# A nanobody against a bacterial transcriptional regulator

The starting design is a 126-residue nanobody that sits against helices of a Pseudomonadota transcriptional regulator, possibly one domain of the full protein. All structures and binding effects here are computed, with nothing measured.

Target sequence: MQIKPIRTVADNEAALKRIEQLFDAEPNTLEGDELEVLLTLVSAFEDAHFPIEAPDPIAAIQFRMEQ

Starting nanobody: QVQLVESGGGLVQAGGSLRLSCAASGRTSSIRAVGWFRQAQGKEREFVATILFIISFTYYTNSVKGRFTISRDDATNTVYLQMNSLKPEDTAIYYCAADSSKSYYGFSSEEYYDYWGQGTQVTVSS

Co-folded model of the target and the binder:
Amino acid sequence: MQIKPIRTVADNEAALKRIEQLFDAEPNTLEGDELEVLLTLVSAFEDAHFPIEAPDPIAAIQFRMEQ
Amino acid sequence: QVQLVESGGGLVQAGGSLRLSCAASGRTSSIRAVGWFRQAQGKEREFVATILFIISFTYYTNSVKGRFTISRDDATNTVYLQMNSLKPEDTAIYYCAADSSKSYYGFSSEEYYDYWGQGTQVTVSS
Repeated sequence: MQIKPIRTVADNEAALKRIEQLFDAEPNTLEGDELEVLLTLVSAFEDAHFPIEAPDPIAAIQFRMEQ
Repeated sequence: QVQLVESGGGLVQAGGSLRLSCAASGRTSSIRAVGWFRQAQGKEREFVATILFIISFTYYTNSVKGRFTISRDDATNTVYLQMNSLKPEDTAIYYCAADSSKSYYGFSSEEYYDYWGQGTQVTVSS
């Protein structure tokens, strides 16, 4: 089984389409294993995806305190 | 332990809309997915839709795709099923169900879900 990283929004969209195809996969099958891997990779991608212009909560608190 | 309570069912004319609610309480932080199932009189209970909590993903059975929308509000631990363009064949008892403990994924299967609500009746008149 070849593992491919998710680096871009397009990679993630392709992973989501594959998850939809595998939605009914049985556990302990090649398809079920692929589903589990894809869910893990998409979860990591979504967790790492921050708005660039969102303020850091700690930095925002520190700035307000220094005023 | 998780408790689920459905609400929002009722009688509506064909072409109308209803929004079902599934309020979760108890150890809700462990919920990984919430699904909606329905059972028409004399029929087997069938999958309608699911929303995953582990990723941003929703899935619908073909007969409701484009008409039903599943969503959640984490602040209130509530999952919604917005049902538009209702048809008489949508008449059923609707159940919400939650998973928190399985070692596998099977989101469209009843066996996957550990916790079930009591059901709410939806009746669509012609």

Numbering runs sequentially along each chain, without antibody conventions. In CDR2, Ile55 lies against target Leu39, Val42, Ser43 and Glu46, while Phe57 and Tyr59 cover target Glu20 and Phe23. In CDR3, Phe107 and Ser108 also meet target Phe23, and Tyr105 touches target Glu36. Framework Lys65 forms a salt bridge with target Glu20.

Each mutant is made from, and compared with, the best design so far, called the template.

## Around target Phe23

A quick check on Phe57 to Tyr with Tyr59 to Gly: predicted gain, loss or wash? A large loss. The original rings both rest on target Glu20 and Phe23, with Phe57 also reaching Ile19, whereas the mutant cannot be placed reliably. Removing one ring and adding a hydroxyl to the other may spoil this packing, though either change could be responsible.

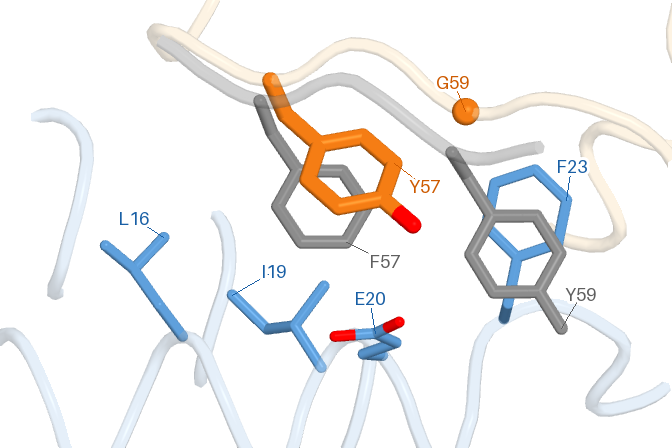
Phe57 to Tyr and Tyr59 to Gly near target Ile19, Glu20 and Phe23, with old side chains gray, new ones orange and target residues blue. In every panel, a dashed line is a polar contact in that particular model; the text follows the consensus of the predictions, so the two can differ.

If you tried Phe107 to Trp, what would you expect for binding? A predicted improvement. Phenylalanine touches target Phe23 alone, while tryptophan also reaches Leu39. The larger ring probably buries more hydrophobic surface, outweighing the contact Tyr105 loses with target Glu36. This mutant becomes the template.

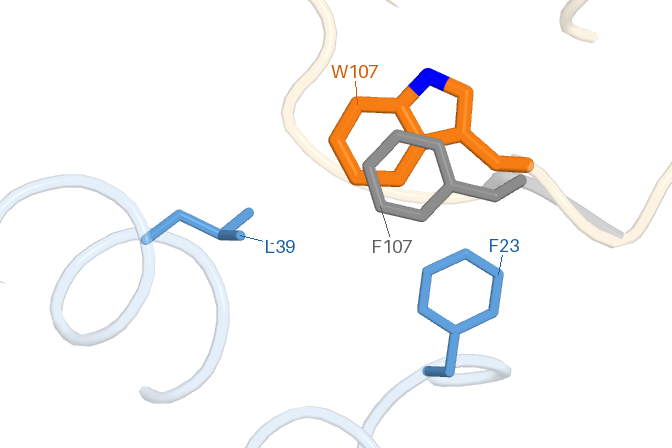
Phe107 to Trp beside target Phe23 and Leu39.

Does Leu52 to Ile with Gly106 to Ser loosen the modelled hold? Yes, it does. Leu52 rests on target Phe23 and Gly106 grazes Phe23 and Ala25, but neither replacement keeps a steady contact. The nanobody shifts, and Ile55 loses target Glu46. Branching near the backbone at 52, or lost flexibility at 106, may disturb the fit.

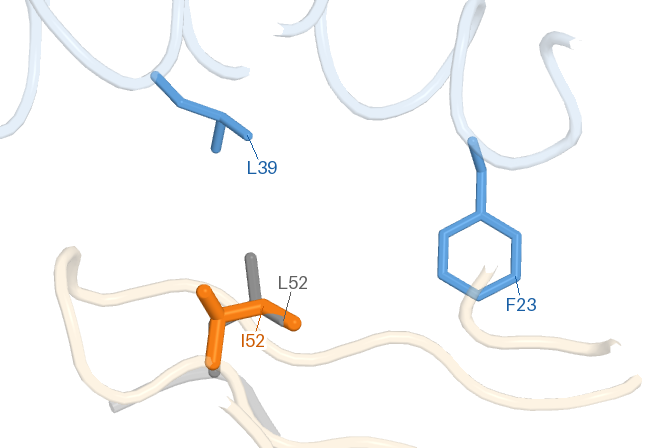
Leu52 to Ile near target Phe23 and Leu39.

If the binder carried Leu52 to Asn and Ser56 to Thr, would predicted binding strengthen? No, it would weaken greatly. In the template, Leu52 meets target Phe23 and Ser56 makes a backbone hydrogen bond with target Glu46. The mutant has no dependable placement. Polar asparagine seems a poor partner for a hydrophobic ring, but threonine may share the blame.

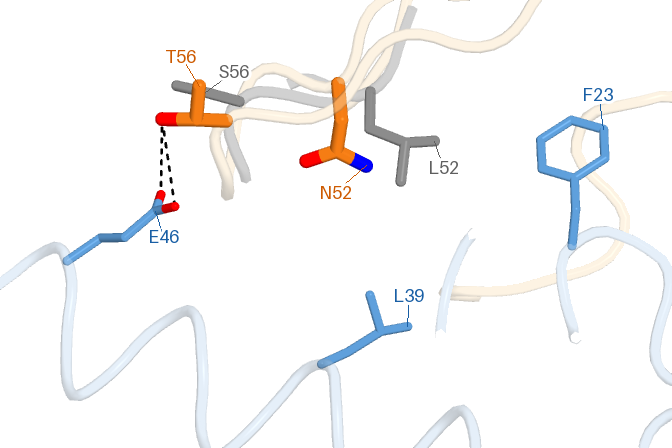
Leu52 to Asn and Ser56 to Thr near target Phe23, Leu39 and Glu46.

What happens to predicted affinity with Phe57 to Tyr and Tyr105 to Leu? It falls sharply. Phe57 covers target Ile19, Glu20 and Phe23, and Tyr105 now touches target Pro27, but the mutant's position is too uncertain to assign contacts. Tyr57 recurs from the first mutant, suggesting, without proving, that its hydroxyl is unwelcome.

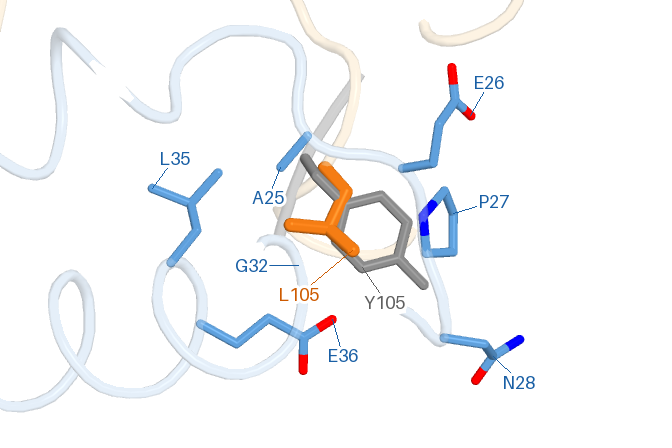
Tyr105 to Leu near target Pro27, Gly32, Leu35 and Glu36.

Is Trp107 to Tyr a computed gain, loss or wash? A loss. Tyrosine keeps target Phe23 but gives up Leu39. Like the original phenylalanine, it appears too small to span both, so the template retains tryptophan.

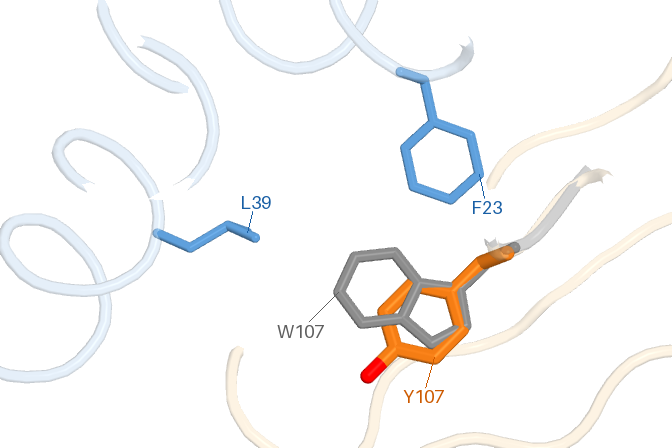
Trp107 to Tyr beside target Phe23 and Leu39.

## The acidic flanks at target Glu36 and Glu46

What would you anticipate from Ser56 to Arg with Tyr104 to Gly? Better predicted binding. Arg56 preserves the backbone hydrogen bond with target Glu46 and lies against Glu46, Phe50 and Ile52. Gly104 surrenders tyrosine's contacts with target Glu36 and Leu39, but Tyr105 moves from Pro27 to take them over, and Tyr59 gains target Asp24.

A long, positive side chain plausibly suits this acidic surface, although the two mutations cannot be credited separately. Both enter the template.

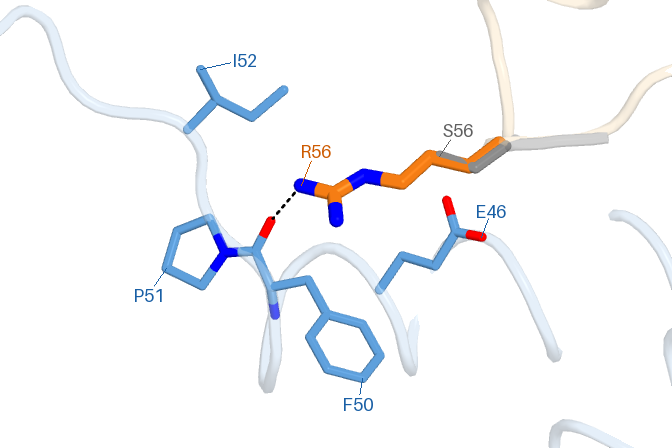
Ser56 to Arg near target Glu46, Phe50 and Ile52.

Is the predicted grip reduced by Leu52 to Phe with Arg56 to Glu? Yes, severely. No trustworthy arrangement emerges to replace Leu52 on target Phe23 and Arg56 along target Glu46. The new glutamate could repel Glu46, and the bulkier phenylalanine could crowd Phe23.

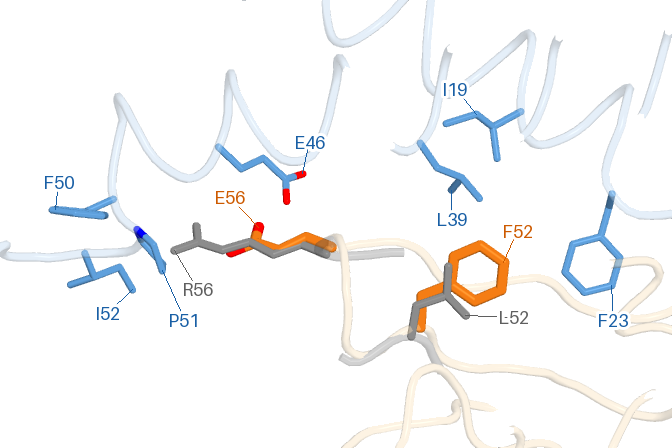
Leu52 to Phe and Arg56 to Glu near target Phe23, Leu39 and Glu46.

Would Tyr105 to Leu alone strengthen modelled binding? No, it would stay about the same. Tyrosine touches target Glu36 and Leu39, while leucine nestles among Pro27, Gly32, Leu35 and Glu36. Meanwhile, Tyr59 loses its hydrogen bond to target Asp24, and binder Glu111 comes near the like-charged target Glu26. These effects may cancel, and the template is unchanged.

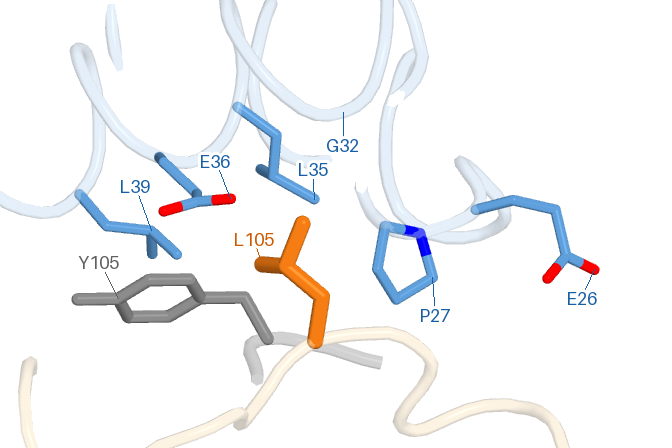
Tyr105 to Leu among target Pro27, Gly32, Leu35, Glu36 and Leu39.

How does computed affinity respond to Gly104 to Arg with Tyr105 to Leu? It rises. Where glycine has no steady contact, Arg104 lies along target Glu36 and forms a salt bridge with it. Leu105 again settles among target Pro27, Gly32, Leu35 and Glu36. Since leucine alone is neutral, arginine appears to make the difference, probably through charge pairing. Both mutations are carried forward.

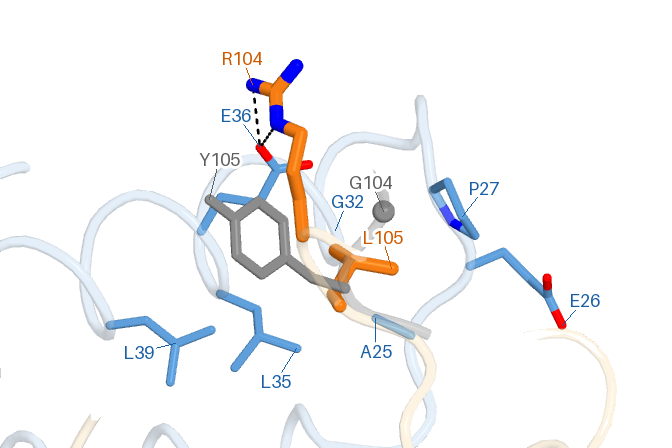
Gly104 to Arg and Tyr105 to Leu near target Pro27, Leu35 and Glu36.

## CDR2 against the target helices

Gain, loss or wash in the prediction for Phe53 to Tyr with Phe57 to Pro? A heavy loss. Phe53 has no steady target contact, but Phe57 covers target Ile19, Glu20 and Phe23. The mutant finds no convincing fit. Proline removes that ring and constrains the backbone, making it the likelier cause.

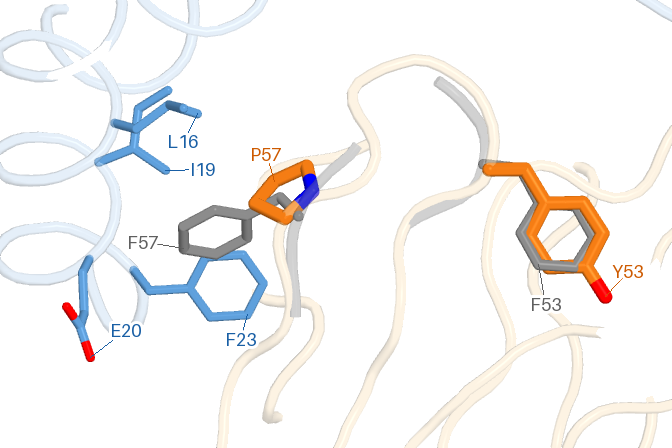
Phe53 to Tyr and Phe57 to Pro, overlaid on the template's pose near target Ile19, Glu20 and Phe23.

Suppose you tried Ile55 to Leu with Tyr59 to Phe: what would you expect? A steep decline in predicted binding. Ile55 fits against target Leu39, Val42, Ser43 and Glu46, and Tyr59 hydrogen-bonds to target Asp24. The mutant's placement is unresolved. Both swaps look conservative, yet one moves a branch point and the other removes the hydroxyl, and either might matter.

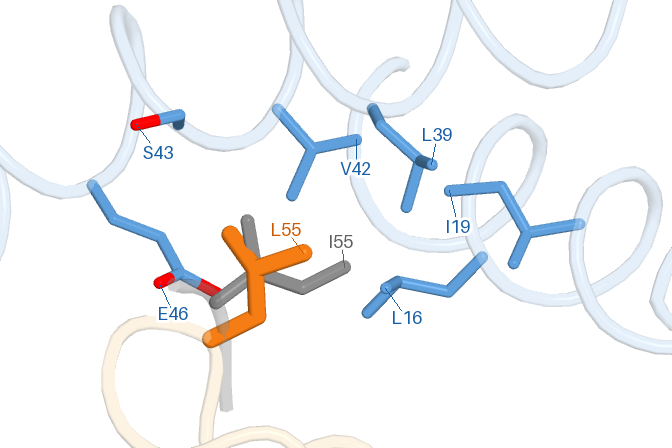
Ile55 to Leu, overlaid on the template's pose near target Leu39, Val42, Ser43 and Glu46.

## CDR3 and the target loop from Asp24 to Pro27

Does Arg104 to Gly with Trp107 to Arg weaken the predicted hold? Yes, it weakens. Gly104 forfeits the salt bridge with target Glu36. Arg107 leaves target Phe23 and Leu39 to touch Pro27 and hydrogen-bond to the Ala25 backbone. Tyr112 gains a hydrogen bond to target Glu26, but Tyr59 loses Asp24. The new polar contacts apparently cannot repay these losses.

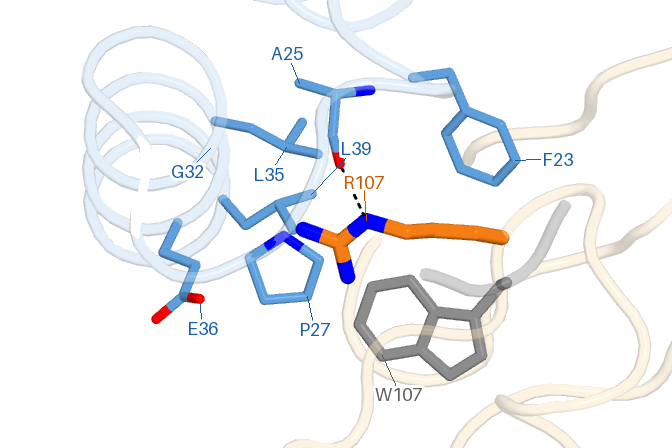
Trp107 to Arg near target Phe23, Ala25, Pro27 and Leu39.

With Tyr112 to Phe, would the binder be expected to bind more strongly? No, about equally. Either ring rests on target Pro27, so the hydroxyl seems to add little here. The template keeps tyrosine.

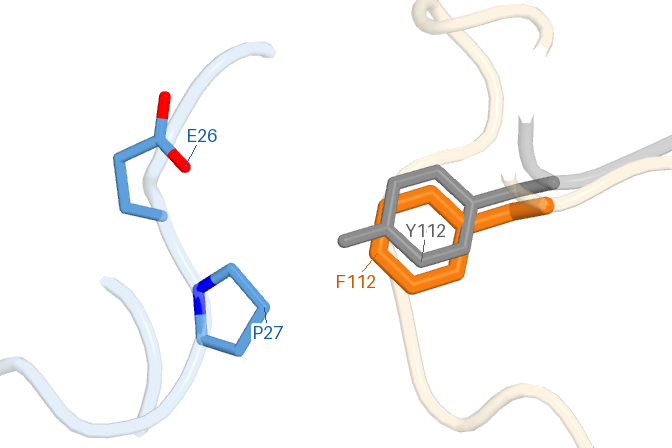
Tyr112 to Phe beside target Glu26 and Pro27.

What becomes of predicted affinity with Trp107 to Lys and Ser108 to Ile? It drops steeply. Lys107 keeps target Phe23 and hydrogen-bonds to the Ala25 backbone, but misses Leu39. Ile108 touches target Phe23 and Asp24, yet cannot make serine's hydrogen bond to Asp24. The nanobody shifts, and Tyr59 loses that residue too. Each side chain seems mismatched to its surroundings.

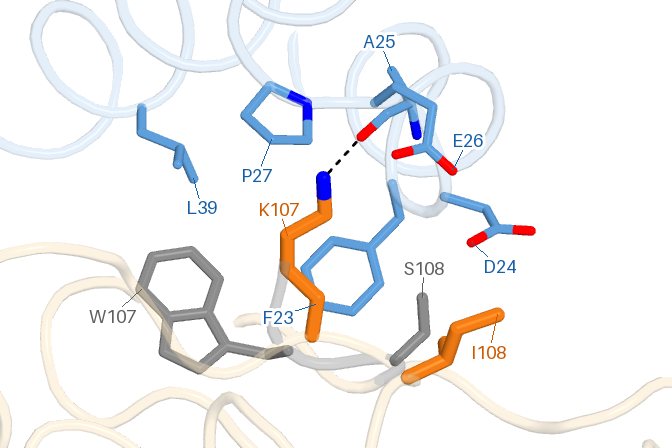
Trp107 to Lys and Ser108 to Ile near target Phe23, Asp24, Ala25 and Leu39.

## The target helix from Leu39 to Glu46

Does Ile54 to Leu with Arg56 to Glu come out as a predicted gain, loss or wash? A large loss. Ile54 only brushes target Ser43 and Glu46, and leucine sits against Glu46. Glu56, however, keeps none of arginine's contact with that residue, including the backbone hydrogen bond, and the binder shifts. Charge repulsion would fit both mutants carrying Glu56, though neither tests it alone.

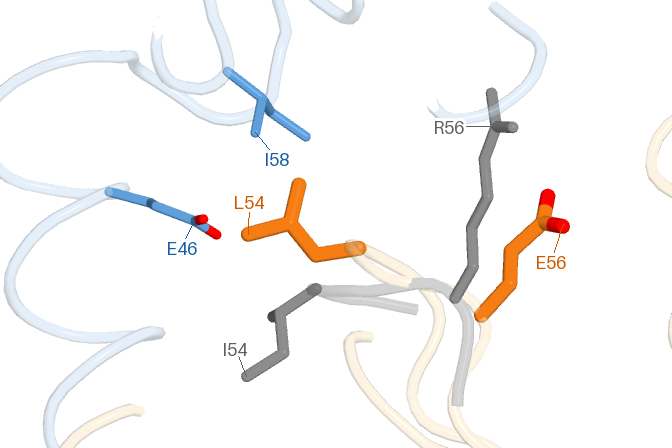
Ile54 to Leu and Arg56 to Glu near target Glu46, with the old binder overlaid on the new pose.

If you introduced Ile55 to Pro and Ser108 to Thr, what would you anticipate? A decline in modelled binding. Pro55 retains target Leu39, Val42 and Ser43 but loses Glu46, and Arg56 no longer lies against Glu46 either. Thr108 preserves the hydrogen bond to target Asp24, although Tyr59 loses its own. Proline may distort CDR2, but threonine's share is unknown.

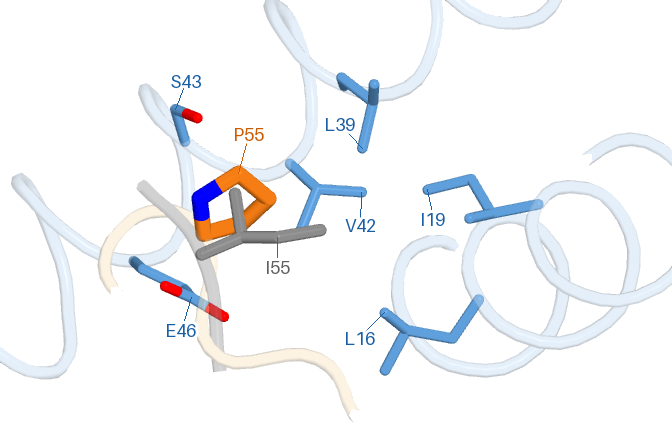
Ile55 to Pro near target Leu39, Val42, Ser43 and Glu46.

## What this target wants

The best design carries Ser56 to Arg, Tyr104 to Arg, Tyr105 to Leu and Phe107 to Trp. It is predicted to bind far better than the start, with a confidently modelled interface.

Final nanobody: QVQLVESGGGLVQAGGSLRLSCAASGRTSSIRAVGWFRQAQGKEREFVATILFIIRFTYYTNSVKGRFTISRDDATNTVYLQMNSLKPEDTAIYYCAADSSKSRLGWSSEEYYDYWGQGTQVTVSS

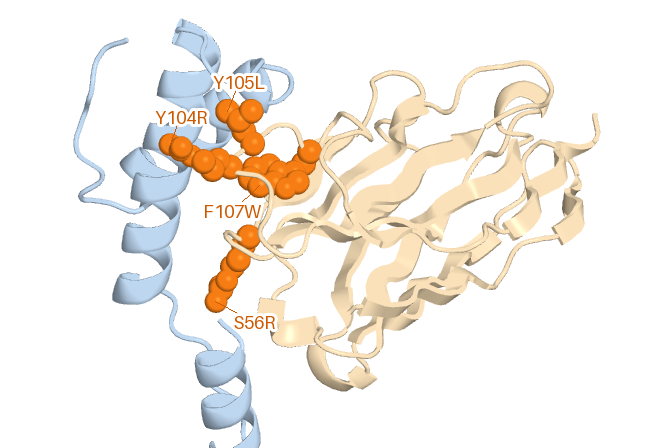
The final complex, with the target pale blue, the binder pale orange and side chains that differ from the start as orange spheres.

The predictions favor a hydrophobic center, with binder Trp107 spanning target Phe23 and Leu39. They also favor keeping binder Leu52, Phe57 and Tyr59 around Phe23, and Ile55 against the helix bearing Leu39, although these positions are only tested in paired mutations.

Around that center, the acidic target appears to suit positive charges and hydrogen-bond donors: binder Arg104 at Glu36, Arg56 along Glu46, and the hydroxyls of Tyr59 and Ser108 at Asp24. Binder position 105 accepts leucine or tyrosine, and position 112 tyrosine or phenylalanine.

The predictions argue against smaller or charged residues at binder position 107 and, less directly, against glutamate at 56, tyrosine at 57 and proline at 55 or 57.